A minibinder for a bacterial HEPN domain-containing protein

The target is a HEPN domain-containing protein from Bacteria.

Target sequence: MKAFQEFIDKGLIRKEKIDFSQVVRVLAKAQRSAKSAKVLFADGDFEGSYQLAYEAMLLSGRALIFSHGFKPRAAGSHKITIGFVEKVLGKEETILVFKFDKMRKNRHYLIYGAGLSISETEAKNAISSAKEFVSEIEKLVQKKNPQKKLFQY

Starting binder, the first working design: DEIEEFREEIARLRRLARRNINSLAGLKAVMEEIFDLLMDIEDTLREAQAEGGEEAEEIARQSRRDIRIVGRLFRFVNGRIRELEAEAQ

The predicted pose of the binder on its target:
Amino acid sequence: MKAFQEFIDKGLIRKEKIDFSQVVRVLAKAQRSAKSAKVLFADGDFEGSYQLAYEAMLLSGRALIFSHGFKPRAAGSHKITIGFVEKVLGKEETILVFKFDKMRKNRHYLIYGAGLSISETEAKNAISSAKEFVSEIEKLVQKKNPQKKLFQY
Amino acid sequence: DEIEEFREEIARLRRLARRNINSLAGLKAVMEEIFDLLMDIEDTLREAQAEGGEEAEEIARQSRRDIRIVGRLFRFVNGRIRELEAEAQ
């Protein structure tokens, strides 16, 4: 049984022709966001750093969806992306996925200024988690690269 | 296509808020979904602004309109939550 059939049946993702150059561009954006998160951290902007770390995780998750030949519904896109990544990474990466979802929820409070602030430690942990998350996604995406498959004999 | 998806979600959340009009827990759950919808619309708006062109500008215009509509829904749900909290005292 296809692993993503439930997502399709619920209308959460739809089949899309793979454009691997787009996949690479989105993944590059994810890597740039992760790098920018470190820059903001060094400048003492822990909230900005945290938000960019989350963006890096989100963009890499979208690149993963695109590399599988799907596009997520725009309404619910963040939650769909998290659910899709969870399905692909499996229980071995439950902690990274849990952090991804927690950061989505925490972002609501940062936007509305409801007394939530991000500590230096929280920002550092977010950057570390984003780096690990993006790295795991990059490995999976590269296995699907048509040009890489051609060069692998 | 994104615009239709957002409007369907807005309509769904309106119905859910009405069904839960006297449920504090239900309205707080609707509030979390409103925040998630705002994130999704803001993503679409940002992408359209970066892409540019006539089609992207129309998507941006409709996304800004939908943000305002969701803002009104937010104020309605939040106001009702505050009423229920005051009644519980």

All structures here are computed models, and whether a change helps or hurts binding is likewise a computational prediction that no measurement has confirmed.

1. The first variant carries D43S/N78E. Asp43, on the binder's helix 2, forms a salt bridge with target Arg62 and both hydrogen-bonds to and packs against target His78. Asn78, on helix 3, has no lasting target contact. It is D43S/N78E that is being evaluated, and the resulting binder is predicted to be a tighter binder of the target than the starting design. Ser43 keeps only the hydrogen bond to His78, Glu78 touches nothing steadily, and the binder's Asp40 gains a hydrogen bond to target Ser77. These contacts do not account for the gain, and the two mutations cannot be separated. The variant becomes the working design.

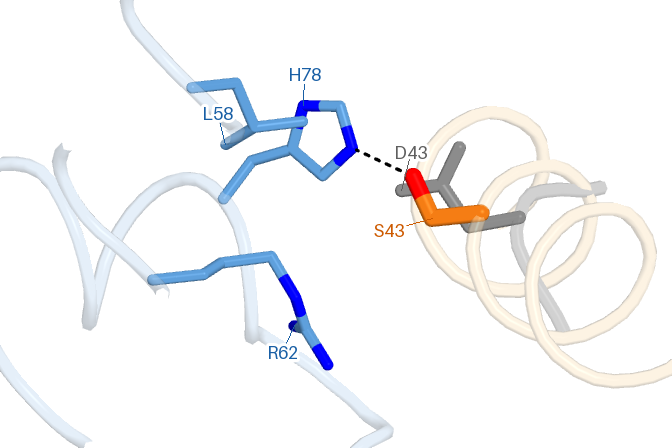
Close-up of D43S, with the old side chain in gray, the new one in orange and target residues Leu58, Arg62 and His78 in blue. In every panel, a dashed line is a polar contact in that particular model; the description keeps to bonds found in a majority of the models.

2. The next variant is M39T/D40N, two neighbors on helix 2. Met39 packs against target Tyr54, His78, Arg104, Arg107 and His108. Asp40 packs on Ala75 and Gly76, and its side chain hydrogen-bonds to Ser77 and to the backbone of Gly76, Ser77 and His78. When M39T/D40N is introduced into the working design, predicted binding is greatly weakened. Thr39 packs only on His78, with a hydrogen bond to His108; Asn40 keeps most of its hydrogen bonds but loses the one to Gly76. A likely reason is that Thr is too short to cover what Met covers and Asn lacks Asp's charge, though the shares of the two are unknown. The working design stays as it was.

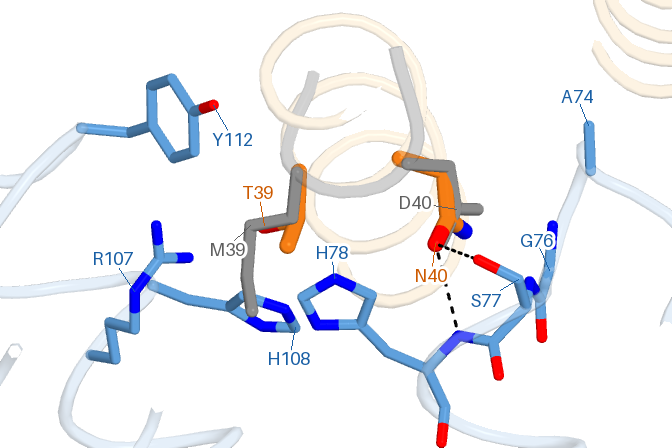
Close-up of M39T and D40N, with target residues Ala74, Gly76, Ser77, His78, Arg107, His108 and Tyr112.

3. The variant is E47R, on helix 2, where Glu47 forms a salt bridge with target Arg62. With E47R, the binder is predicted to hold the target less firmly. Arg47 finds no steady partner. The inference is simple: a positive side chain replaces a negative one beside a positive target residue, so attraction probably gives way to repulsion. The mutation is not kept.

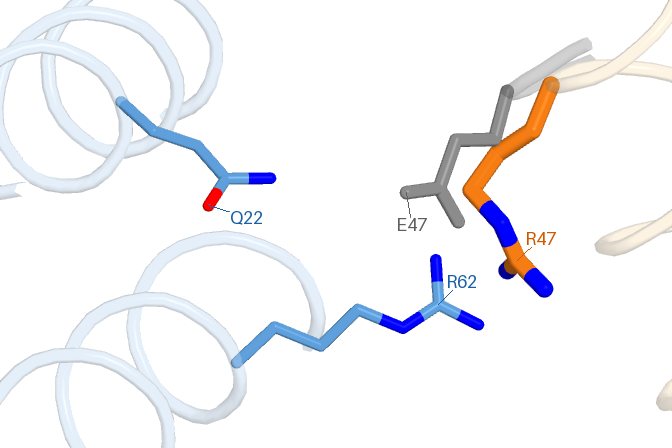
Close-up of E47R, with target residues Gln22 and Arg62.

4. The variant is A50K, further along helix 2, where Ala50 has no steady target contact. From what the model says, A50K likely diminishes binding. Lys50 only grazes target Glu55. Opposite charges ought to attract, so the contacts do not explain the loss; perhaps so slight a touch does not repay holding a long, flexible side chain in place. The working design keeps Ala50.

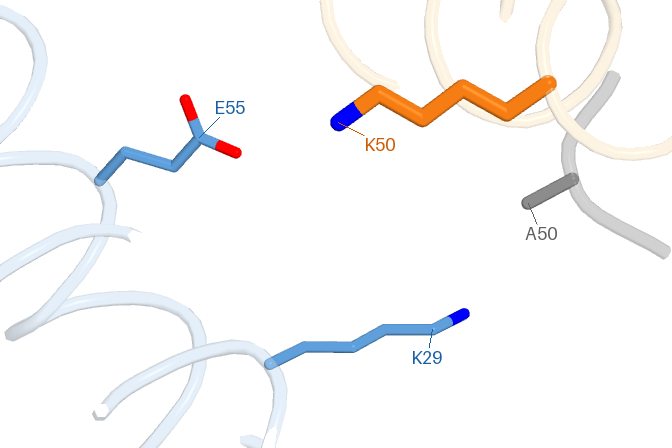
Close-up of A50K, with target residues Lys29 and Glu55.

5. The variant is M39D, which returns to the position where Met39 packs on target Tyr54, His78, Arg104, Arg107 and His108. It is M39D that is being evaluated, and the resulting binder is predicted to be a tighter binder of the target than the working design. Asp39 forms a salt bridge with Arg107, hydrogen-bonds to His108 and Tyr112, and packs on His78, to which its backbone also hydrogen-bonds. Elsewhere, the binder's Glu8 loses its salt bridge with target Arg73. Probably a negative side chain suits this arginine-rich patch better than a greasy one. M39D is carried forward.

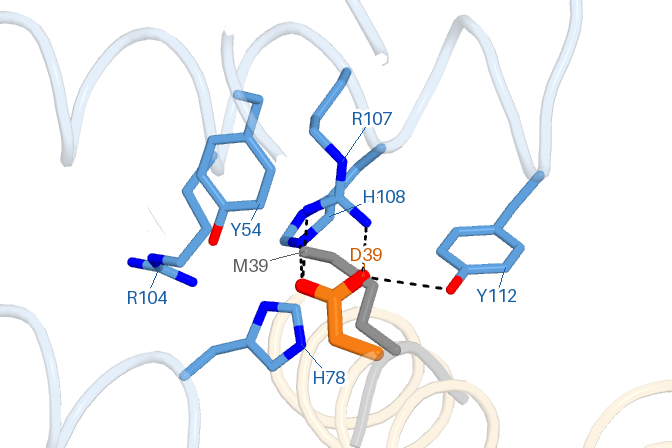
Close-up of M39D, with target residues Tyr54, His78, Arg104, Arg107, His108 and Tyr112.

6. The variant is F35I, near the start of helix 2, where Phe35 packs on target His108, Tyr109 and Tyr112. When F35I is introduced into the working design, predicted binding is improved. Ile35 gives up all three aromatic neighbors and packs on Lys105 instead. On contacts alone this looks like a loss, so they do not explain the result; a smaller side chain may let the surroundings settle better, but that is a guess. F35I joins the working design.

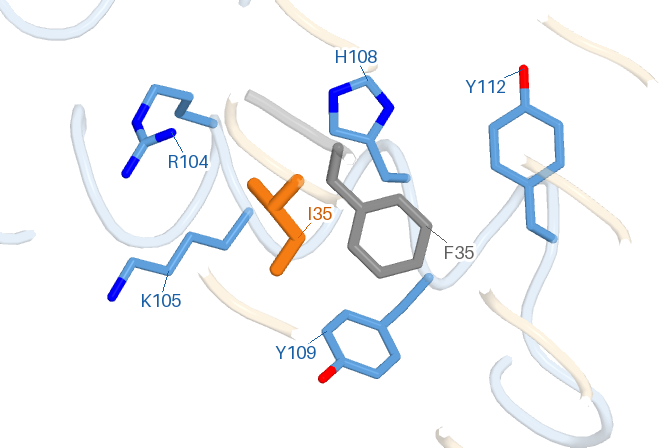
Close-up of F35I, with target residues Arg104, Lys105, His108, Tyr109 and Tyr112.

7. The variant is L16E/S43D. Leu16, on helix 1, has no steady target contact, and Ser43 hydrogen-bonds to target His78. With L16E/S43D, the binder is predicted to hold the target about as firmly as before. Glu16 still touches nothing, while Asp43 regains the salt bridge with Arg62 and hydrogen-bonds to Ser77 and His78. The added contacts bring no visible benefit; either they are worth little here or L16E offsets them. The working design keeps Leu16 and Ser43.

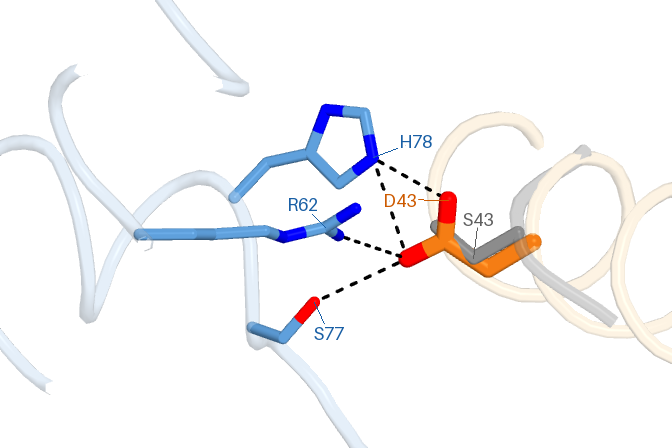
Close-up of S43D, with target residues Arg62, Ser77 and His78.

8. The variant is S43H, at the same helix 2 position, where Ser43 makes its hydrogen bond to target His78. From what the model says, S43H likely diminishes binding, and by a wide margin. His43 only brushes Arg62, and the whole binder sits differently on the target. Both Ser and Asp are accepted here, so the bulk of His is the likelier problem. Ser43 stays.

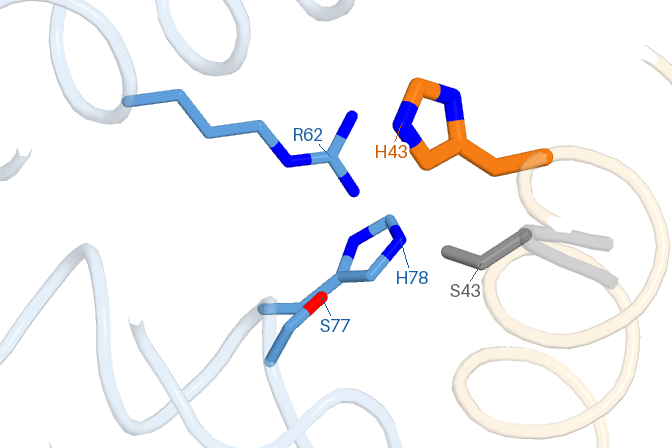
Close-up of S43H, with target residues Arg62, Ser77 and His78.

9. The variant is R14Q, on helix 1, where Arg14 has no steady target contact. It is R14Q that is being evaluated, and the resulting binder is predicted to be about as tight a binder of the target as the working design. Gln14 has no steady contact either, which fits a position away from the interface. The working design keeps Arg14.

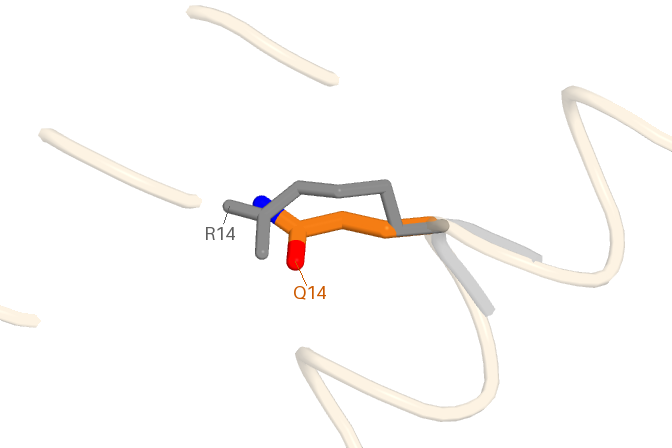
Close-up of R14Q, with no target residue close enough to be drawn.

10. The variant is D39Q/R75Y. Asp39 now forms salt bridges with target Arg104 and Arg107, hydrogen-bonds to His108 and packs on His78 and Arg104. Arg75, on helix 3, packs on Tyr112. When D39Q/R75Y is introduced into the working design, predicted binding is greatly weakened. Gln39 keeps the hydrogen bond to His108 but has no salt bridge, and Tyr75 touches nothing steadily. The binder shifts: Glu32 and Ile35 lose Lys105, while helix 1 gains contacts with Arg73 and Ala74. Loss of charge at 39 is a plausible cause, but R75Y may share the blame. Neither mutation is kept.

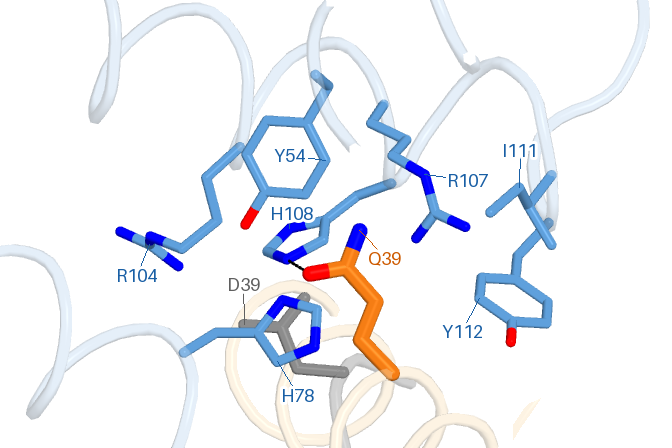
Close-up of D39Q, with target residues Tyr54, His78, Arg104, Arg107, His108, Ile111 and Tyr112.

11. The variant is I41L, on helix 2, where Ile41 has no steady target contact. With I41L, the binder is predicted to hold the target about as firmly as before. Leu41 makes no steady contact either, and the two side chains are alike in size and greasiness, so little change is expected. Ile41 stays.

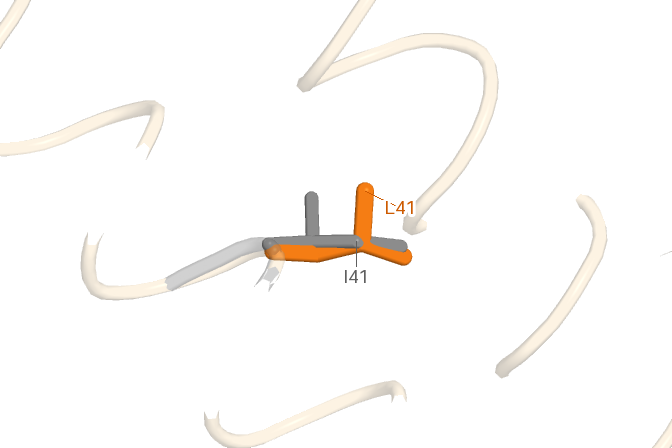
Close-up of I41L, with no target residue close enough to be drawn.

12. The variant is M31H/E32W, at the start of helix 2. Met31 just grazes target Tyr109, and Glu32 packs on Lys105 and forms a salt bridge with it. From what the model says, M31H/E32W likely diminishes binding severely. Trp32 packs on Lys105 and Tyr109, but His31 has no steady contact. The binder shifts, and Ile35 loses Lys105. Trp cannot replace Glu's charge opposite a lysine, which may matter most, though the pair is not separated. The working design is unchanged.

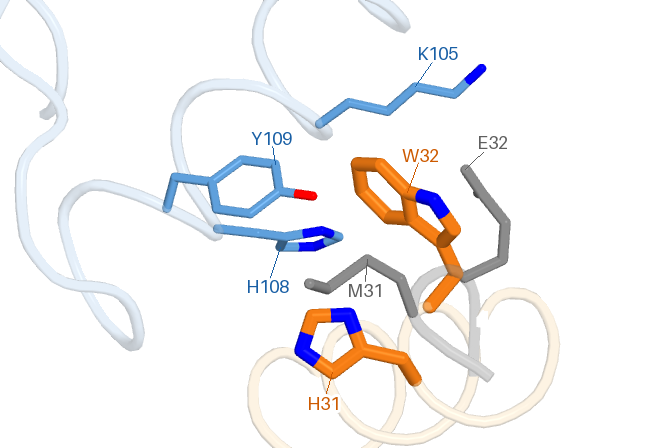
Close-up of M31H and E32W, with target residues Lys105, His108 and Tyr109.

13. The variant is F74H, on helix 3, where Phe74 packs on target His108, Tyr109, Tyr112 and Gly113. It is F74H that is being evaluated, and the resulting binder is predicted to be a far looser binder of the target than the working design. His74 keeps only Tyr112. The binder shifts, Glu32 and Ile35 lose Lys105, and Asp36 loses its salt bridge with Lys79. His is smaller and more polar than Phe, so it probably fills this aromatic site poorly. Phe74 stays.

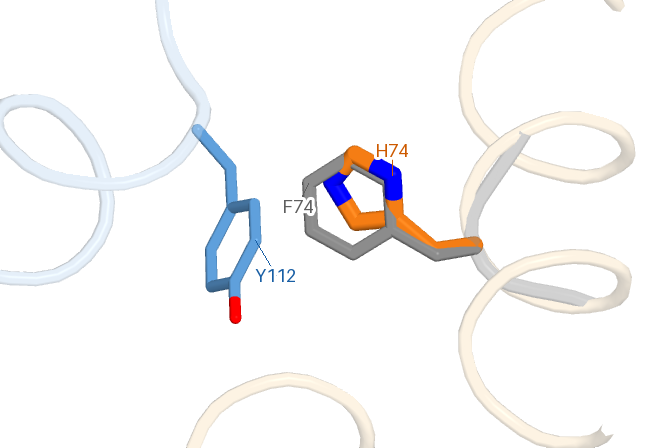
Close-up of F74H, the old binder laid onto the new pose, with target residue Tyr112.

14. The variant is L38Y, on helix 2, where Leu38 packs on target His108 and Tyr112. When L38Y is introduced into the working design, predicted binding is greatly weakened. Tyr38 keeps Tyr112 but loses His108. The binder shifts again, with Glu32 and Ile35 leaving Lys105 and Glu2 and Glu5 gaining contacts near Ala74. Tyr is larger than Leu and carries a polar group, so it probably does not fit the same space. Leu38 stays.

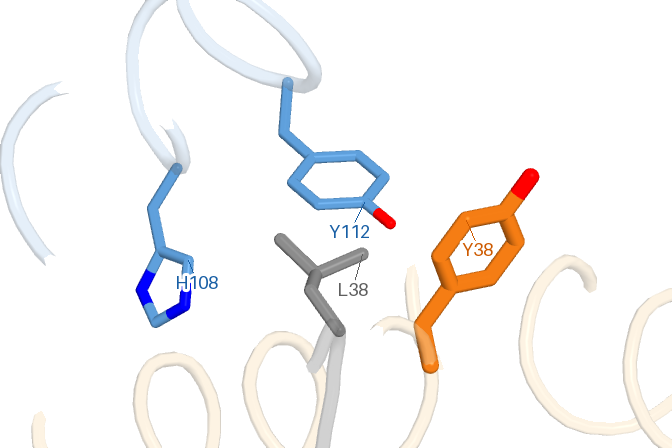
Close-up of L38Y, with target residues His108 and Tyr112.

15. The variant is E78Q, on helix 3. In the working design Glu78 packs on target Tyr109 and Gly113, and its side chain hydrogen-bonds to the backbone of Ala114. With E78Q, the binder is predicted to hold the target far less firmly. Gln78 has no steady contact, and the binder shifts away from Lys105 once more. Gln is nearly the same size as Glu and can still hydrogen-bond, so the missing negative charge is the likeliest cause. Glu78 stays.

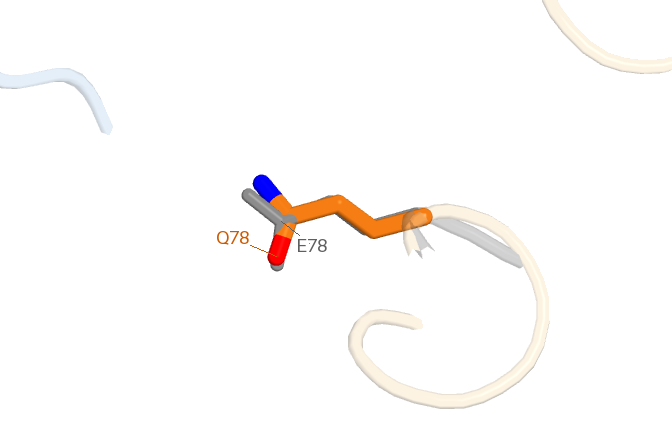
Close-up of E78Q, the old binder laid onto the new pose, with no target residue close enough to be drawn.

The best design overall is the working design reached with F35I. It carries D43S, N78E, M39D and F35I, and is predicted to bind far more tightly than the starting binder.

Final binder: DEIEEFREEIARLRRLARRNINSLAGLKAVMEEIIDLLDDIESTLREAQAEGGEEAEEIARQSRRDIRIVGRLFRFVEGRIRELEAEAQ

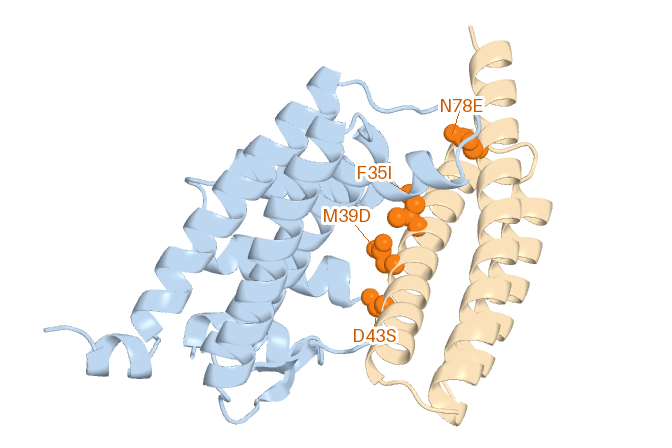
The whole final complex, with the target in pale blue, the binder in pale orange and the side chains that differ from the start as orange spheres.

What this target wants, as far as the predictions show, is a binder that meets its basic surface with acids and its aromatic patch with well-fitted greasy side chains. Helix 2 carries most of the interface. Position 39 favors Asp, facing Arg104 and Arg107; Met does less well, and Thr and Gln fare badly, though each came with a second mutation. Glu is favored at 47 near Arg62, and probably at 32 against Lys105. Asp40 also looks worth keeping, though it was changed only alongside Met39. Position 43 accepts Ser or Asp but not the bulkier His.

Against His108, Tyr109 and Tyr112, the predictions favor Leu at 38 and Phe at 74, while Ile is preferred to Phe at 35. On helix 3, Glu78 should keep its charge. Positions 14 and 41 lie off the interface and tolerate similar-sized swaps. What to avoid is a positive side chain at 47 or 50, a polar ring at 38 or 74, and any change that pulls the binder off Lys105: the variants that do so gain helix 1 contacts near Ala74, yet all are predicted to bind much more weakly.